The target is a bacterial DUF4404 domain-containing protein: MPTNFKSNSIEQLLAEADELIDKITSDYLEDLEEEHRLQFERHAQALQEIKSAFKDPTGKRKLLEDDSFAEGMHQAISDILKAMKDLVGYLT

The starting binder is a 116-residue nanobody (VHH): QLQLVESGGGLVQAGGSLRLSCTASGSFPNMGWFRQGPGKEREFVAVILLRYGLTYYVDSVKGRFTISRDNAKNTLYLQMNSLKSEDTAVYYCAAWDLLDDVVYYWGKGTRVTVSS

Modelled complex:
């Protein structure tokens, strides 16, 4: 069902993204060339901005309950995860 | 008032192009396009995160659609090339500010019809 992207699903994806950021930072960051490190940092910052949208679920949930917006955020997070994984793929 | 006004929709033949515009009454760091086709749920099309220069697209429009913004005019654009009948929809602009606790706005939509 393509309409099941809710705020809770996004929170799970954001947690997976945090784990990936931690792994890249500990395992690969010093090996990244400057251009790739800057790309990683842009993606990490975009994720932090997205996370701030979900930090207060009680008063600001109308947008998060919109299925198409949740789908858009889910797509953005998924693409960021893929982009970060691809950055370390160059090192392997 | 705090409004988003879309324009640029219309009737176009398959393979053609349209450029949609969305003028915002205020400055928003995050904007995007969504669409609702006949008998379908509204779906994500493209989003721009201006602070970081990052854009994201649904797979079905990648390589054909380009989202962009003119900060001086508070205007978001969607350049739609190589249009297909499946792109027929009402297109909605959205804007939000993540640093202001998820303040968001939706436009009224502009209709795009792609004929064979």
């Amino acid at each position: 069902m393509p309409t099941n992207f809710k705020s809770n699903s996004i929170e799970q994806l954001l947690a997976e993204a945090d784990e990936l950021i931690d792994k890249i930072t500990s395992d690969y960051l010093e090996d990244l060339e400057e251009e790739h490190r800057l790309q990683f940092e842009r993606h990490a910052q975009a994720l932090q901005e997205i996370k701030s949208a979900f930090k207060d679920p009680t008063g600001k949930r109308k947008l998060l309950e919109d299925d198409s917006f949740a789908e858009g955020m889910h797509q953005a997070i998924s693409d960021i995860l893929k982009a970060m994984k691809d950055l370390v793929g160059y090192l392997t | 008032q705090l409004q988003l006004v879309e324009s640029g929709g219309g009737l176009v033949q398959a393979g053609g192009s349209l450029r949609l515009s969305c003028t915002a009454s205020g400055s928003f760091p995050n904007m995007g396009w969504f669409r609702q086709g006949p008998g379908k749920e509204r779906e994500f099309v493209a989003v721009i995160l201006l602070r970081y220069g990052l854009t994201y697209y649904v797979d079905s429009v990648k390589g054909r659609f380009t989202i962009s913004r003119d900060n001086a005019k508070n205007t978001l654009y969607l350049q739609m090339n190589s249009l297909k009948s499946e792109d027929t929809a009402v297109y909605y602009c959205a804007a939000w500010d993540l640093l202001d606790d998820v303040v968001y706005y939706w436009g009224k939509g502009t209709r795009v019809t792609v004929s064979s």

The site is mostly helical. Target residues R42 to F54 meet the binder around Y52, L54 and L98, while target L63 and F69 offer a hydrophobic patch to binder W96 and nearby aromatics. Further along, binder F44 and Y56 cover the target stretch from E71 to I80. Numbering runs sequentially along each chain, not by an antibody scheme. All the complexes here are modeled, so structures and binding outcomes alike are predictions, not measurements.

The first candidate makes three binder edits: L to F at position 49, D to G at 100 and Y to K at 104. L49 only grazes target A46, D100 has no stable partner, and Y104 rests against target K62 and L63. Consider the three together, which are predicted to worsen binding greatly. No reliable bound arrangement emerges. Putting a lysine beside target K62 in place of a ring may hurt, but the edits can't be separated. The starting design remains the template, meaning the best so far.

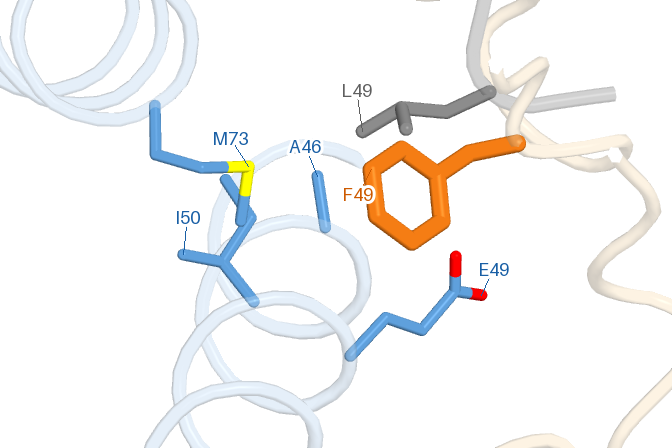
L to F at position 49 near target A46, E49, I50 and M73, with the old side chain gray, the new one orange and target residues blue. Throughout, dashed lines are the polar contacts of just the one model drawn; only those that persist from model to model count as bonds in the text.

Next is Y to I at position 56, where the tyrosine lies across target A76, D79 and I80. So, this variant versus the template: it is predicted to bind more weakly. Its placement is uncertain, but a short, branched side chain probably can't cover as much helix as the ring does.

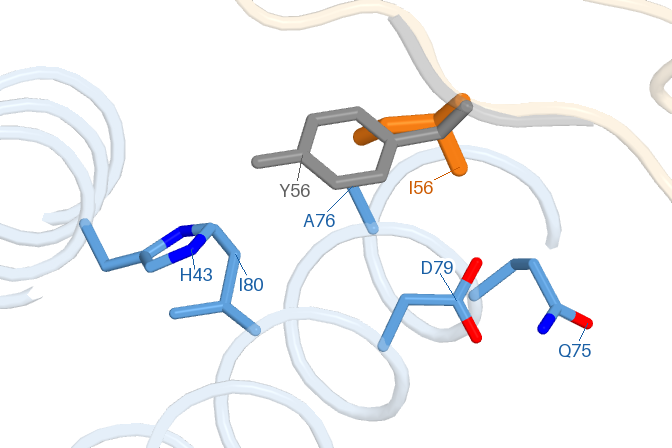
Y to I at position 56, overlaid on the template's pose, with target H43, Q75, A76, D79 and I80.

R to K at position 51 changes a residue that just brushes target E49. Here the edit lowers predicted binding. There is no dependable complex to inspect. Since the charge is preserved, arginine's reach or its broad hydrogen-bonding head may be what matters.

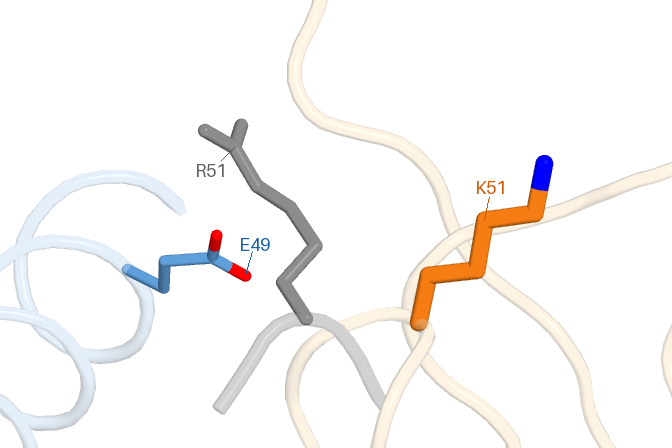
R to K at position 51, beside target E49.

D to K at position 101 reverses a charge that has no consistent contact with the target. This variant, modeled against the target: essentially no change in affinity. The lysine finds no partner either, which may be why the swap is tolerated, although binder W96 loses touch with target L63. The template keeps D101.

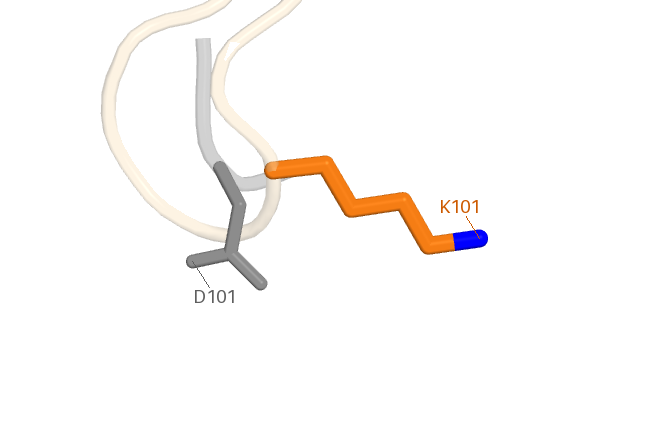
D to K at position 101, with the old binder overlaid on the new pose and no target residue near enough to draw.

P to Y at position 29 also replaces a residue without a regular target partner. For this variant, we'd expect binding to be weaker than the template's. It can't be placed reliably, and the contacts don't explain the loss. Proline may be helping to shape its loop.

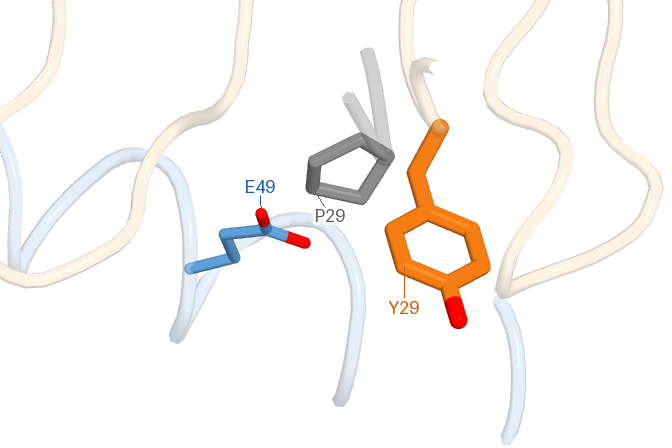
P to Y at position 29, with target E49.

W to F at position 96 shrinks an aromatic that sits against target L63 and F69. Assessed in the model, the binder far outperforms the template. F96 keeps target F69 and trades L63 for M73, while binder Y104 also picks up F69. The smaller ring seems to fit this hydrophobic patch better and let its neighbor settle in. This candidate becomes the template.

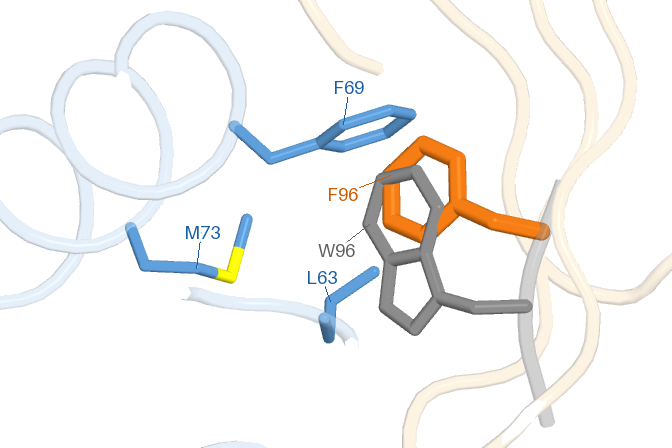
W to F at position 96, among target L63, F69 and M73.

L to G at position 99 removes a side chain that leans on target E49. Consider this edit, which tends to worsen binding in the prediction, so L99 stays. The glycine makes no lasting contact. Glutamate has a carbon stem that leucine can cover, and losing that packing, perhaps along with some loop stiffness, is the likely cost.

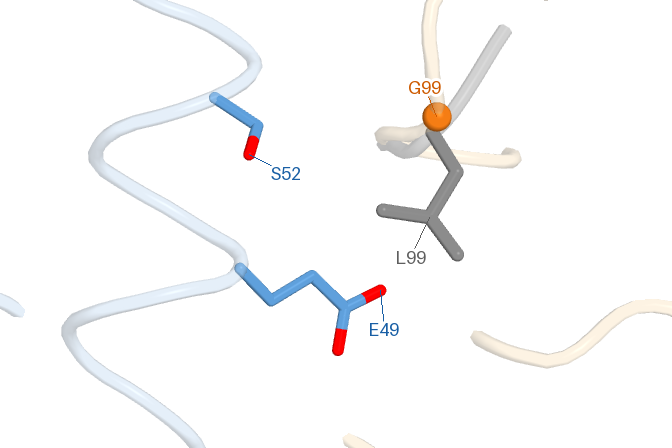
L to G at position 99, with target E49 and S52.

Now take L to W at position 54, Y to S at 56 and Y to K at 104. On the target, L54 touches R42 and H43, Y56 covers A76, D79 and I80, and Y104 meets L63 and F69. So, the triple variant versus the template: it is expected to bind far more weakly. The model settles on no clear complex. Replacing two packing rings with polar side chains is a plausible cause, though the bulky tryptophan could contribute.

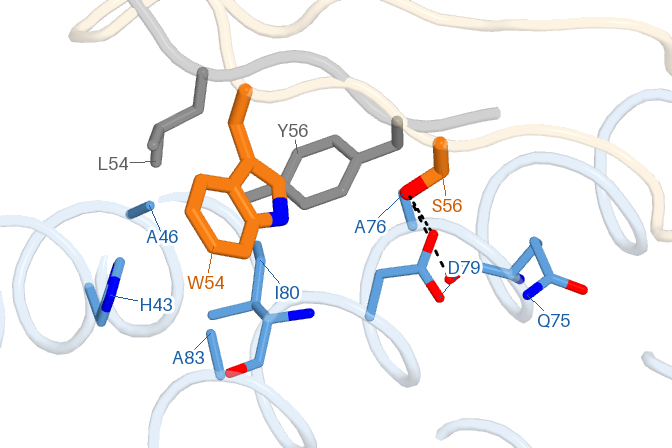
Y to S at position 56 and L to W at 54, with target H43, A46, Q75, A76, D79, I80 and A83.

Another candidate combines F to Y at position 96, L to I at 99 and D to N at 101. F96 contacts target F69 and M73, L99 contacts target E49, and D101 sits near the like charge of target D56. Here the edits sharply lower predicted binding. The new contacts can't be read with confidence. A hydroxyl pushed into the hydrophobic patch at 96 could be costly, but that edit isn't tested alone.

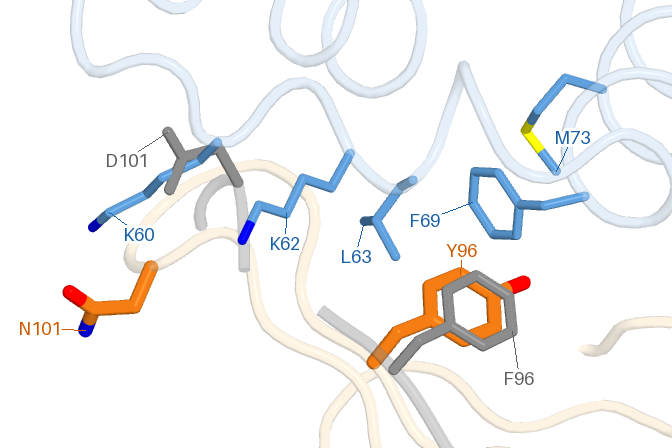
F to Y at position 96 and D to N at 101, with target K60, K62, L63, F69 and M73.

Then come Y to L at position 52, G to D at 53 and L to R at 99. Y52 lies along target Q45, A46 and E49, hydrogen-bonds to E49 and makes a backbone hydrogen bond with target R42. G53 skims that same arginine, and L99 rests on E49. This variant, modeled against the target: a loss in affinity.

L52 keeps the contacts with target R42, Q45 and A46 but loses E49. D53 makes a backbone hydrogen bond to target R42, and R99 lies against E49, yet neither forms a salt bridge. Binder R51 also loses the salt bridge it makes to E49 in the template. The looser hold on that glutamate probably outweighs the relief of no longer having binder D97's negative charge near it.

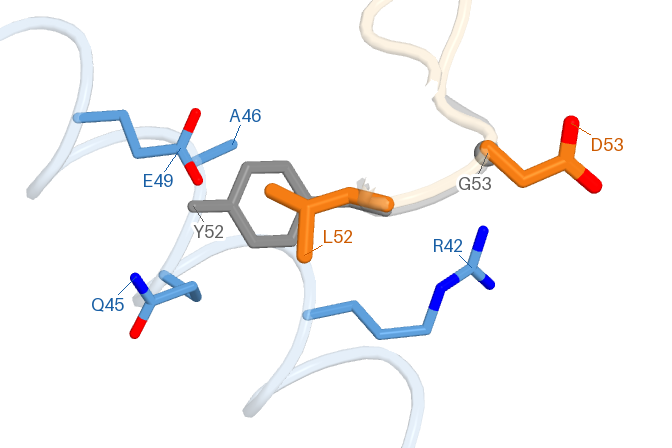
Y to L at position 52 and G to D at 53, with target R42, Q45, A46 and E49.

Y to L at position 56 puts a different aliphatic side chain where the ring meets target A76, D79 and I80. For this variant, we'd expect binding to be much weaker than the template's. No trustworthy pose results. Taken with isoleucine, this suggests hydrophobicity alone isn't enough, and the site prefers tyrosine's flat face, its hydroxyl or both.

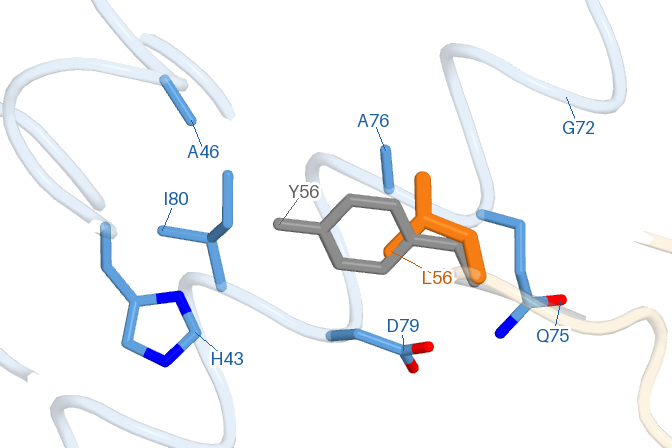
Y to L at position 56, overlaid on the template's pose, with target H43, A46, G72, Q75, A76, D79 and I80.

D to G at position 101 takes away the negative charge near target D56. Assessed in the model, the binder falls far short of the template. It has no well-defined placement, and the contacts don't account for this, since removing a repulsion should help. Lysine is tolerated here on the earlier template, so glycine's flexibility is a likelier problem than the lost charge.

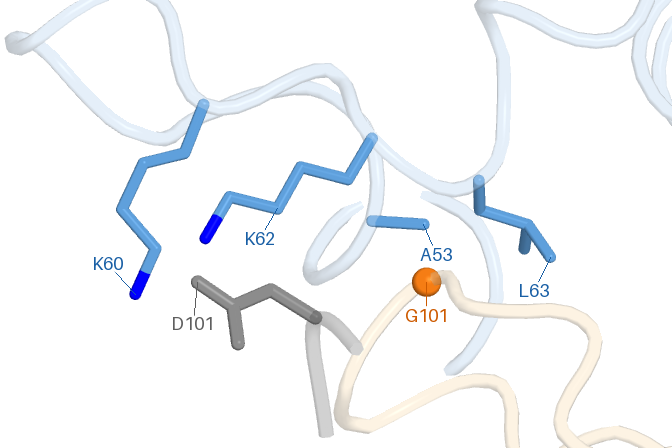
D to G at position 101, overlaid on the template's pose, with target A53, K60, K62 and L63.

The next set is Y to G at position 56, L to R at 98 and D to Q at 101. Y56 covers target A76, D79 and I80, and D101 lies near target D56. L98 nestles among target E49, I50, A53 and M73, with a backbone hydrogen bond to target S52. Consider this combination, which is predicted to worsen binding severely. No convincing complex forms in the model. Deleting the ring and forcing a charge into a largely nonpolar spot could each do damage.

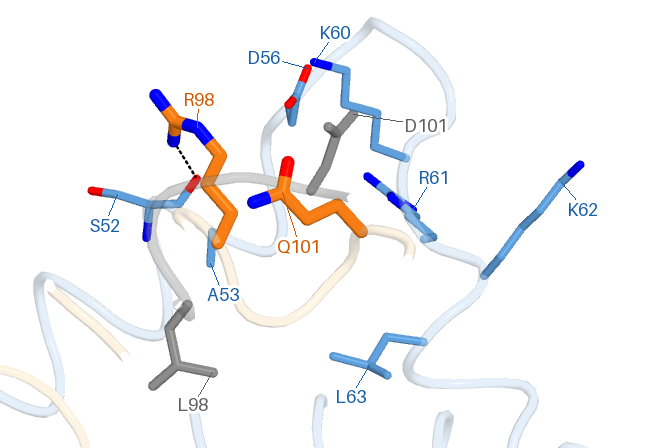
L to R at position 98 and D to Q at 101, with target S52, A53, D56, K60, R61, K62 and L63.

G to F at position 53 adds a large ring where glycine hardly reaches target R42. So, this variant versus the template: it binds far more weakly in the prediction. Its pose is unresolved. There may be too little room for the ring, or the turn may favor backbone angles that come easily to glycine.

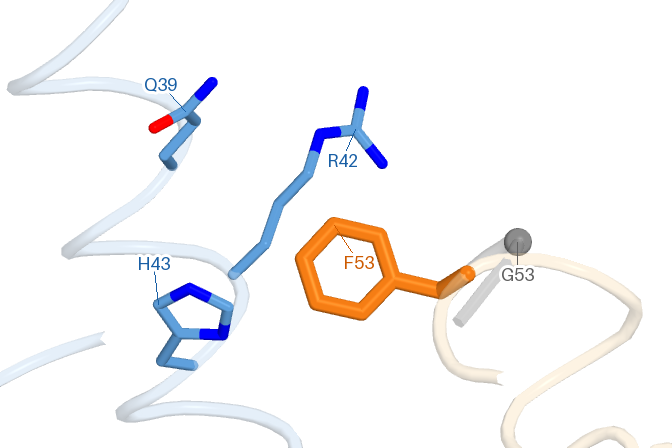
G to F at position 53, with target Q39, R42 and H43.

R to Y at position 51 replaces the arginine that, in the current template, forms a salt bridge with target E49. Here the edit greatly lowers computed binding. No new contacts can be assigned reliably, but tyrosine can't supply the charge. Alongside the lysine result, this points to a need for both arginine's charge and its geometry.

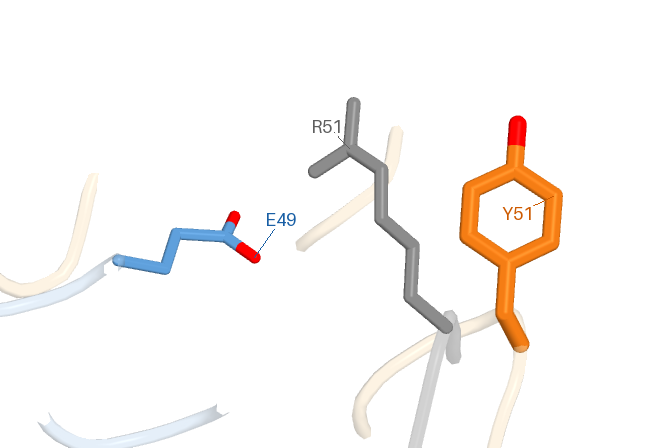
R to Y at position 51, overlaid on the template's pose, with target E49.

Now take D to G at position 100, V to P at 102 and Y to I at 104. D100 has no stable partner, V102 only grazes target K62, and Y104 sits on target L63 and F69. This variant, modeled against the target: a gain in affinity. G100 makes a backbone hydrogen bond to target K60, P102 lies against target G59 and K60, and I104 preserves both hydrophobic contacts. Glycine may let the loop turn toward the target while proline steadies it, though no single edit can take the credit. All three are carried forward.

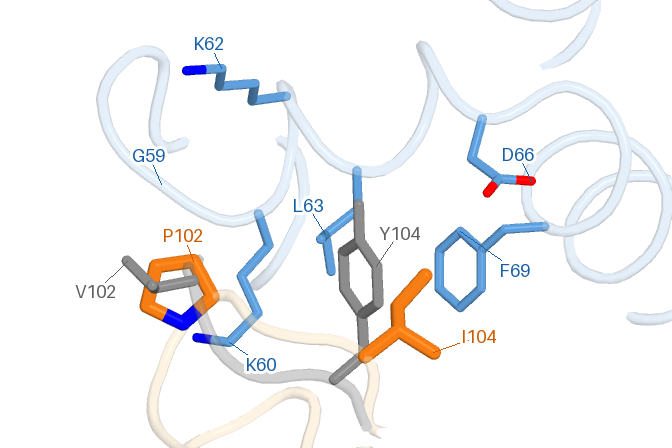
Y to I at position 104 and V to P at 102, with target G59, K60, K62, L63, D66 and F69.

That candidate is the best overall: QLQLVESGGGLVQAGGSLRLSCTASGSFPNMGWFRQGPGKEREFVAVILLRYGLTYYVDSVKGRFTISRDNAKNTLYLQMNSLKSEDTAVYYCAAFDLLGDPVIYWGKGTRVTVSS

It differs from the start by W to F at position 96, D to G at 100, V to P at 102 and Y to I at 104. Its predicted binding is far better than the starting design's, with moderate confidence in the modeled interface.

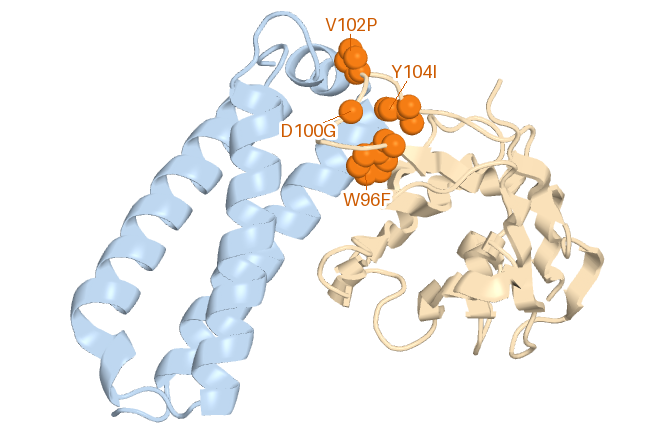
The whole final complex, with the target pale blue, the binder pale orange and the side chains that differ from the start as orange spheres.

For this target, the predictions favor a closely fitted hydrophobic center: binder F96 on target F69 and M73, a nonpolar side chain such as isoleucine at 104 on target L63 and F69, and leucine at 98 against target I50, A53 and F54. They favor tyrosine at 56 across target A76, D79 and I80, and binder R51, Y52 and L99 gathered around target E49 to supply a salt bridge, a hydrogen bond and packing. G100 and P102, tested together with I104, engage the target loop around G59 and K60.

Around that core, the best model keeps binder F34 on target S68 and F69, F44 on target E71, G72 and Q75, and L54 on target R42 and H43. It also keeps salt bridges from binder R42 to target D66 and from binder K62 to target D79. None of these supporting contacts is tested on its own.

The predictions argue against tryptophan at 96, aliphatic replacements at 56, a bulky ring at 53 and swapping out R51 or P29. Less directly, they discourage polar or charged groups at 96, 98 and 104. Glycine depends on its exact place in the loop: it is part of the best design at 100, but lowers predicted binding at 99 and 101.